An isoleucine on a helix of the target, a bacterial RES domain-containing protein, stands out at this site, where the first and third helices of a 92-residue minibinder both rest against it. All structures and binding outcomes here are predictions, with no experimental measurements behind them.

Target sequence: MKLWRVARAAHATSGPAAFTGIGGMSVDGRWHTRGRPIVYRARTESLAKLEALVHLKPAIAPRLVLVEATIPDRLVATLHGAPPAGWNDVPDSGAARSVGDTWLQSGSSLGLEVPSVHSSTETNVLINPAHPEFAQLVIGDPVPFAFDRRLIDPGLR

Starting binder: SDPEEIAEIYAKKMFRVFRRLLRLLREANRNPGNKKEVRRRLRRIRRVLRRIRNEYIKRAGKDADEEVVEDFDALLDYIDILIAKYSDDDDQ

A model of the two together, with the target as the first chain:
Amino acid sequence: MKLWRVARAAHATSGPAAFTGIGGMSVDGRWHTRGRPIVYRARTESLAKLEALVHLKPAIAPRLVLVEATIPDRLVATLHGAPPAGWNDVPDSGAARSVGDTWLQSGSSLGLEVPSVHSSTETNVLINPAHPEFAQLVIGDPVPFAFDRRLIDPGLR
Amino acid sequence: SDPEEIAEIYAKKMFRVFRRLLRLLREANRNPGNKKEVRRRLRRIRRVLRRIRNEYIKRAGKDADEEVVEDFDALLDYIDILIAKYSDDDDQ
Repeated sequence: MKLWRVARAAHATSGPAAFTGIGGMSVDGRWHTRGRPIVYRARTESLAKLEALVHLKPAIAPRLVLVEATIPDRLVATLHGAPPAGWNDVPDSGAARSVGDTWLQSGSSLGLEVPSVHSSTETNVLINPAHPEFAQLVIGDPVPFAFDRRLIDPGLR
Repeated sequence: SDPEEIAEIYAKKMFRVFRRLLRLLREANRNPGNKKEVRRRLRRIRRVLRRIRNEYIKRAGKDADEEVVEDFDALLDYIDILIAKYSDDDDQ
């Protein structure tokens, strides 16, 4: 399956630079507690762009890149049963953090497919960058892109 | 001189050390029988990371980027957890 991420060009000078999981070390995520490396990716390019747009600060117009990767389907696990109640809270309540924490600690799979709050039909994939099968990822070169200005500048509407 | 340029230089150094850490963990997860060697390599990585962090703080002074310092500290905390993991002989 293909995976997608929008990143700042300064943080993704190469494909492998985008997959360290350093962002998960200092900040809690929807699916993890801070303190362990973890990578979040979207299953579609559009979802990856939407995820990036949610966190983009209008006053800062950084250079962005799109990074594609390929992961063997067999290395991506799915959730057992329904996600925890509150997993889709906006803003994030932390109700689903134990899911990723337990999965990282187990080391059971390279990837874990999880639902997205931004799409009812498309999913995200968590990646454990310390997993022994990490070399099975095929990571593409970063490709520059820019959002349509109407998406990032309210004054242009 | 330029605080943003200094922050970028040291973030790149931290990133290189973090990739080295991840490679060590992948090797250790693939080949779990050598805890003492893993612990020694973790301590070496920790020493290098502490030196880079301390140099950054000294050079940046009051202009130190809080996110960069937080990333250094999070990595050091993670390495300490790993050193404890590979120092524990709870297998008995």

Replacements are always in the binder, and each mutant is compared with the working design, the best so far.

## Mutant 1

On helix 1, F15 grazes target T20, while F18 lies against target T20, G21, I22, M25 and P37. Is F to A at position 15, with F to S at position 18, worth pursuing?

Result: Yes, predicted binding improves, and both are kept. A15 grazes target T20 and I22, and S18 packs against them. Binder K12 gains target T13, and binder L22 gains target A130. Smaller side chains may let the helix settle better, though neither replacement can be credited alone.

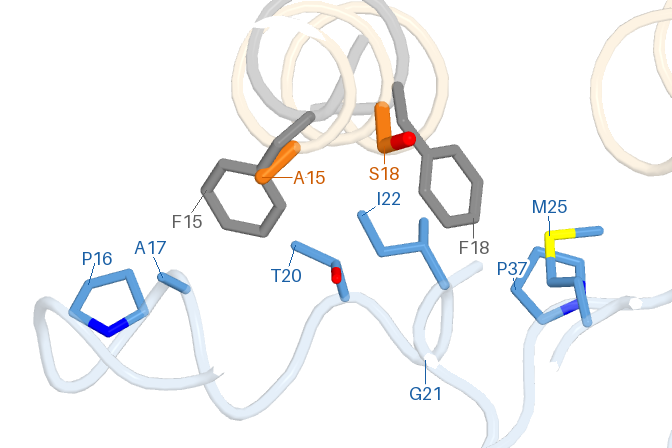
Replacements at positions 15 and 18 (old gray, new orange) near target T20, I22 and M25 (blue). Dashes in these pictures mark polar contacts in a single prediction; the text follows the consensus of the predictions, so the two can differ.

## Mutant 2

Binder A15 grazes target T20. Binder R26 hydrogen-bonds to the target's P129 backbone and touches its A130 and F134; binder N29 hydrogen-bonds to the target's A130 backbone and touches its P132. Should we expect a boost from A to V at position 15, R to Q at position 26 and N to K at position 29?

Result: No, expect a steep decline. The binder shifts, with V15 against target T20 and neither Q26 nor K29 in steady contact. The responsible replacement is not isolated.

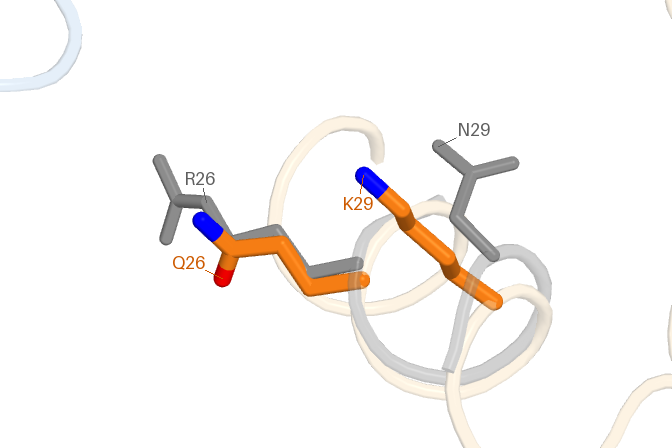
Replacements at positions 26 and 29, with the old binder overlaid on the new pose.

## Mutant 3

R19, on helix 1, rests against target T20. Does R to M at position 19 make a better or worse binder?

Result: A better one, as modelled, and M19 is kept. It packs against target P16 instead, whose nonpolar ring plausibly suits methionine.

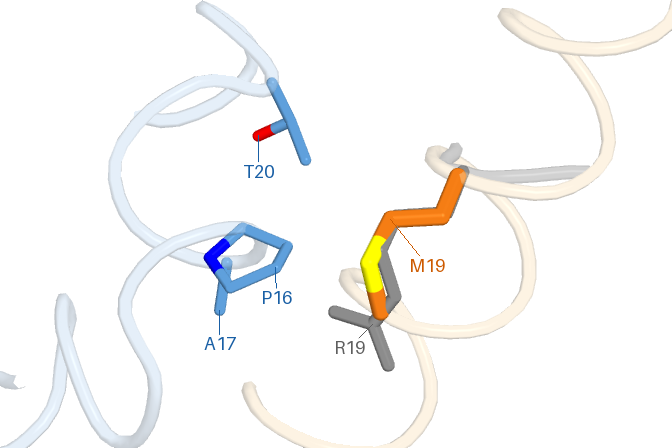
R to M at position 19, near target P16, A17 and T20.

## Mutant 4

Binder R26 and R30 hydrogen-bond to the target backbone at P129 and P132, respectively; E70, on helix 3, brushes target S26. Is a mutant with R to G at position 26, R to K at position 30 and E to D at position 70 worth pursuing?

Result: No, predicted binding is far worse. G26, K30 and D70 only graze target A130, P132 and S26, respectively. The lost hydrogen bonds probably matter, and glycine may loosen the helix.

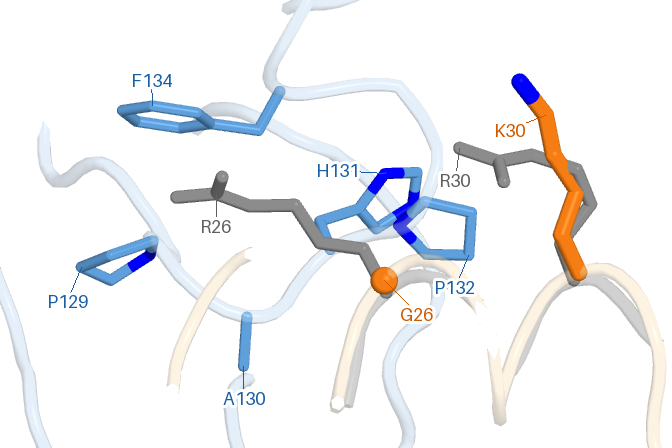
Replacements at positions 26 and 30, near target P129, A130 and P132.

## Mutant 5

Binder R26 hydrogen-bonds to target P129. On helix 3, D71 hydrogen-bonds to target S26 and the G24 backbone, and Y78 covers target M25 and P37. Should R to W at position 26, D to I at position 71 and Y to I at position 78 boost binding?

Result: No, expect a large decline, with no reliable placement of the binder. Removing hydrogen-bonding groups from both helices may be the cause.

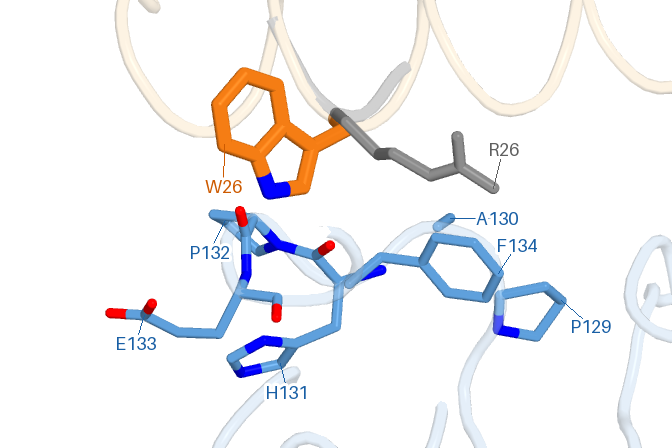
R to W at position 26, overlaid on the earlier pose near target P129, A130 and F134.

## Mutant 6

L75, on helix 3, sits against target I22 and M25. Does L to I at position 75 make the binder better or worse?

Result: Better, by prediction, and I75 is kept. Its partners are unchanged, so the contacts do not explain the gain; its branching may fit this hydrophobic patch more closely.

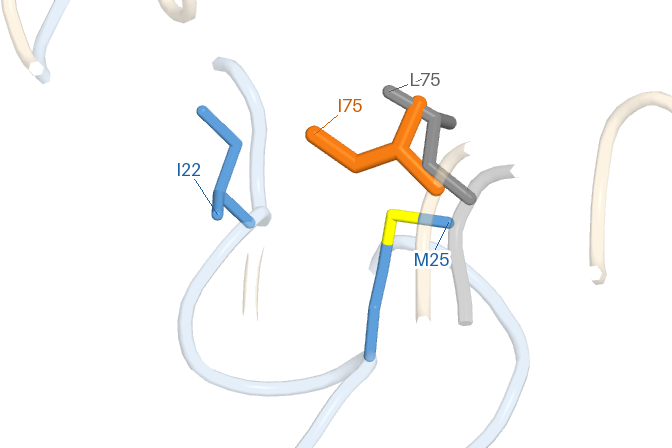
L to I at position 75, beside target I22 and M25.

## Mutant 7

Binder R26 still hydrogen-bonds to target P129 and lies against target A130 and F134. Is R to M at position 26 worth pursuing?

Result: No, computed binding is far worse, and no dependable pose emerges. Methionine is long but cannot donate a side-chain hydrogen bond, suggesting that packing alone is insufficient here.

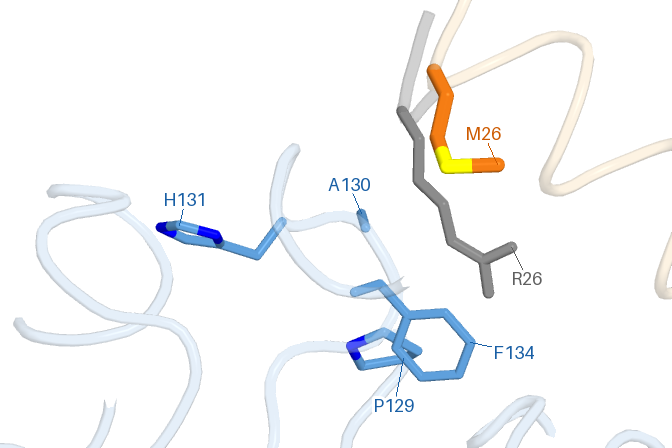
R to M at position 26, near target P129, A130 and F134.

## Mutant 8

Binder R23 has no steady target partner, L25 rests on target A130, and E70 brushes target S26. Should we expect a boost from R to A at position 23, L to V at position 25 and E to R at position 70?

Result: Yes, a boost is predicted, and all three are kept. R70 packs against target S26, while A23 stays unengaged. V25 only grazes target A130, which binder L22 loses. Arginine's reach may help, but its contribution is not isolated.

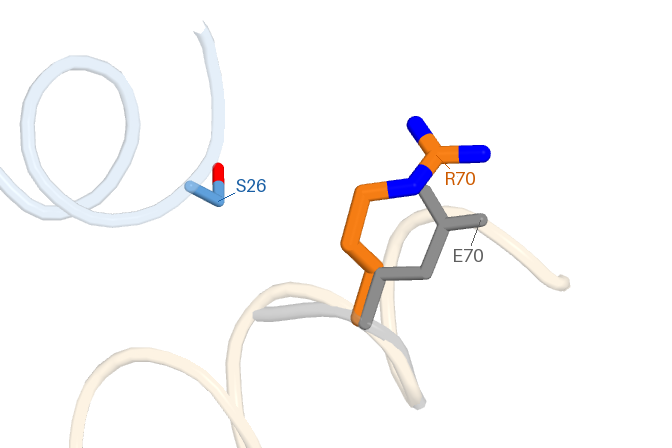
E to R at position 70, beside target S26.

## Mutant 9

Binder N29 hydrogen-bonds to target A130 and touches target P132; binder Y78 covers target M25, R36 and P37. Do N to Q at position 29 and Y to D at position 78 make a better or worse binder?

Result: A far worse one, as modelled, with no trustworthy pose. Aspartate may be too small and charged for the tyrosine's patch, or glutamine too long for the backbone bond.

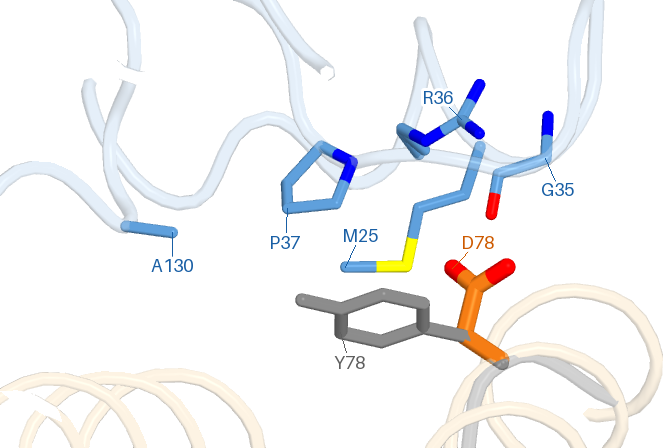
Y to D at position 78, overlaid on the earlier pose near target M25, R36 and P37.

## Mutant 10

Binder R26 engages the target's P129 backbone, A130 and F134. Is R to Q at position 26, on its own, worth pursuing?

Result: Not for binding, which is predicted to be about the same, so R26 stays. Q26 preserves the hydrogen bond and packing, and binder V25 settles against target A130. A long hydrogen-bond donor seems sufficient without charge, so mutant 2's decline probably involved its other replacements.

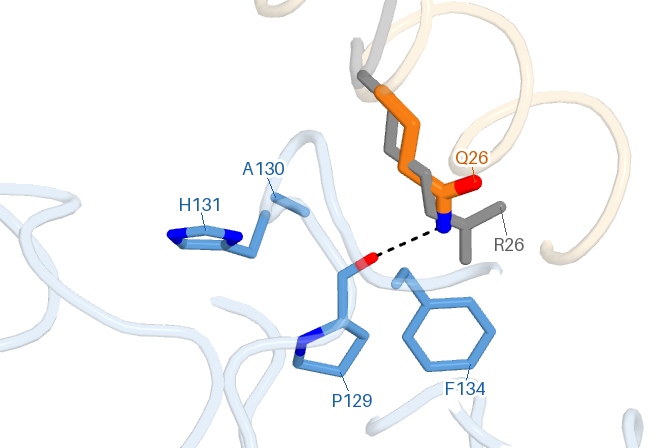
R to Q at position 26, near target P129, A130 and F134.

## Mutant 11

Binder A15 skims target A17, T20 and I22, while binder R26 holds target P129, A130 and F134. Should A to D at position 15, with R to G at position 26, boost binding?

Result: No, expect a sharp decline. D15 meets target A17, G26 has no steady contact, and binder E67 loses its salt bridge to target R8. The missing donor is a likely cause, though aspartate may contribute.

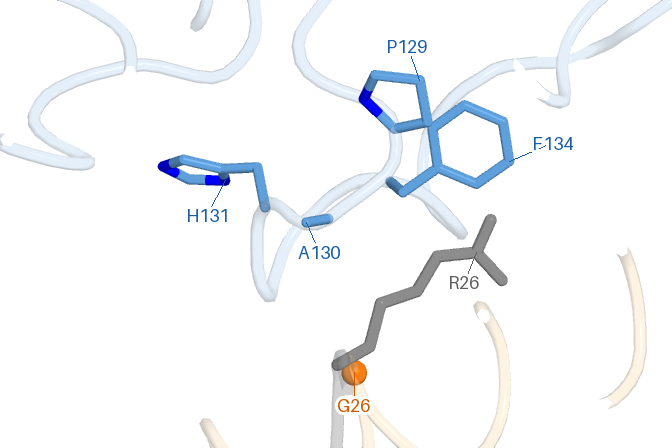
R to G at position 26, near target P129, A130 and F134.

## Mutant 12

K85, on helix 3, lacks a steady target contact. Does K to E at position 85 make the binder better or worse?

Result: Neither; predicted binding stays comparable, and K85 remains. E85 forms a salt bridge with target R36 and binder L22 regains target A130, but binder E8 loses target A10. These changes may offset one another.

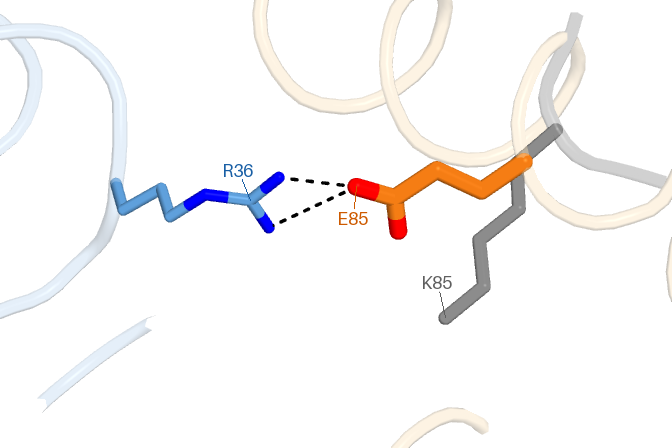
K to E at position 85, beside target R36.

## Mutant 13

P32, in a binder loop, has no lasting target contact. Is P to G at position 32 worth pursuing?

Result: Not for binding; the prediction is essentially unchanged, and P32 stays. G32 is equally unengaged, which probably explains this.

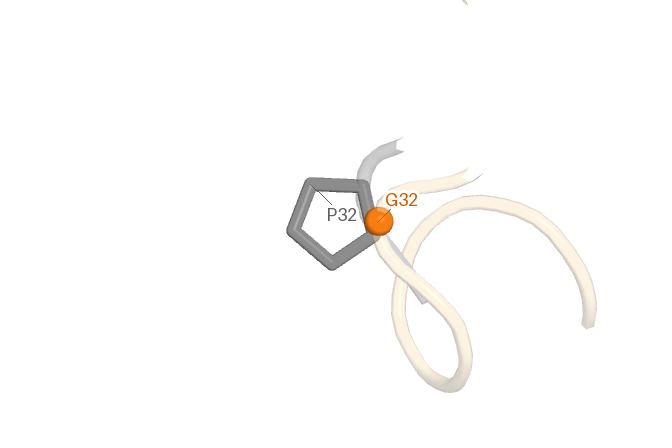
P to G at binder position 32.

## Mutant 14

E67, on helix 3, forms a salt bridge with target R8. Should E to D at position 67 boost binding?

Result: No, expect little change; E67 stays. The shorter D67 loses the bridge, while binder R26 gains target H131. The bridge appears dispensable.

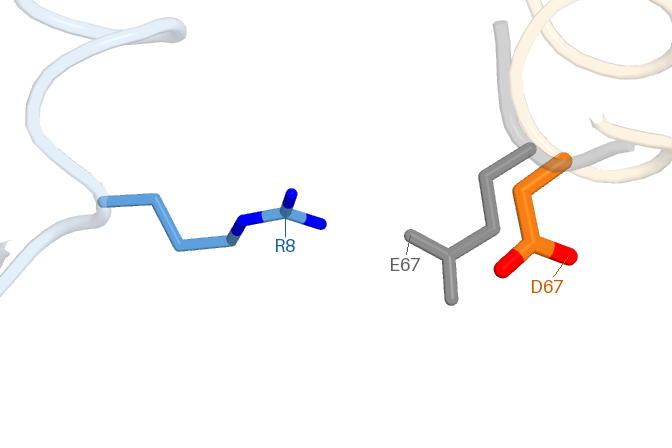
E to D at position 67, near target R8.

## Mutant 15

E66, on helix 3, has no steady target partner. Does E to K at position 66 make a better or worse binder?

Result: Neither; modelled binding is comparable, and E66 remains. K66 also finds no partner, so the charge reversal probably goes unfelt.

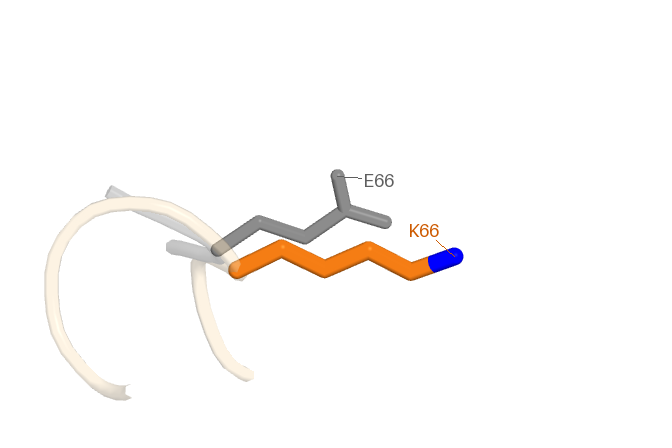
E to K at binder position 66.

## What the target wants

The best design is mutant 8, which also carries the replacements of mutants 1, 3 and 6. It is predicted to bind far better than the start, with a confidently modelled interface.

Final binder: SDPEEIAEIYAKKMARVSMRLLALVREANRNPGNKKEVRRRLRRIRRVLRRIRNEYIKRAGKDADEEVVRDFDAILDYIDILIAKYSDDDDQ

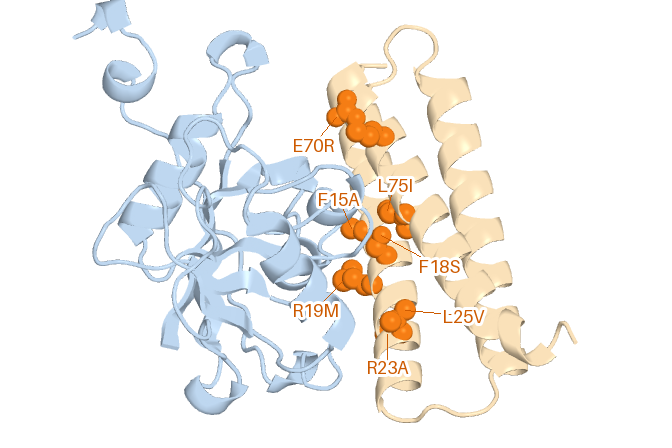
The final complex, with the target pale blue, the binder pale orange and changed side chains as orange spheres.

On binder helix 1, the predictions favor a long hydrogen-bond donor, R or Q, at position 26 for the target's P129 backbone, with binder N29 and R30 bonding further along that loop. They also favor the small pair A15 and S18 facing target T20 and I22, and nonpolar M19 against target P16.

On helix 3, they favor hydrophobic I75 against target I22 and M25. The best design also has aromatic Y78 over target M25, R36 and P37, and polar R70 and D71 at target S26, though none of these three was tested alone.

Avoid methionine at position 26, and be wary of combinations that put glycine or tryptophan there or replace binder N29, R30, D71 or Y78. Adding or removing the salt bridges at binder positions 85 and 67 makes little predicted difference.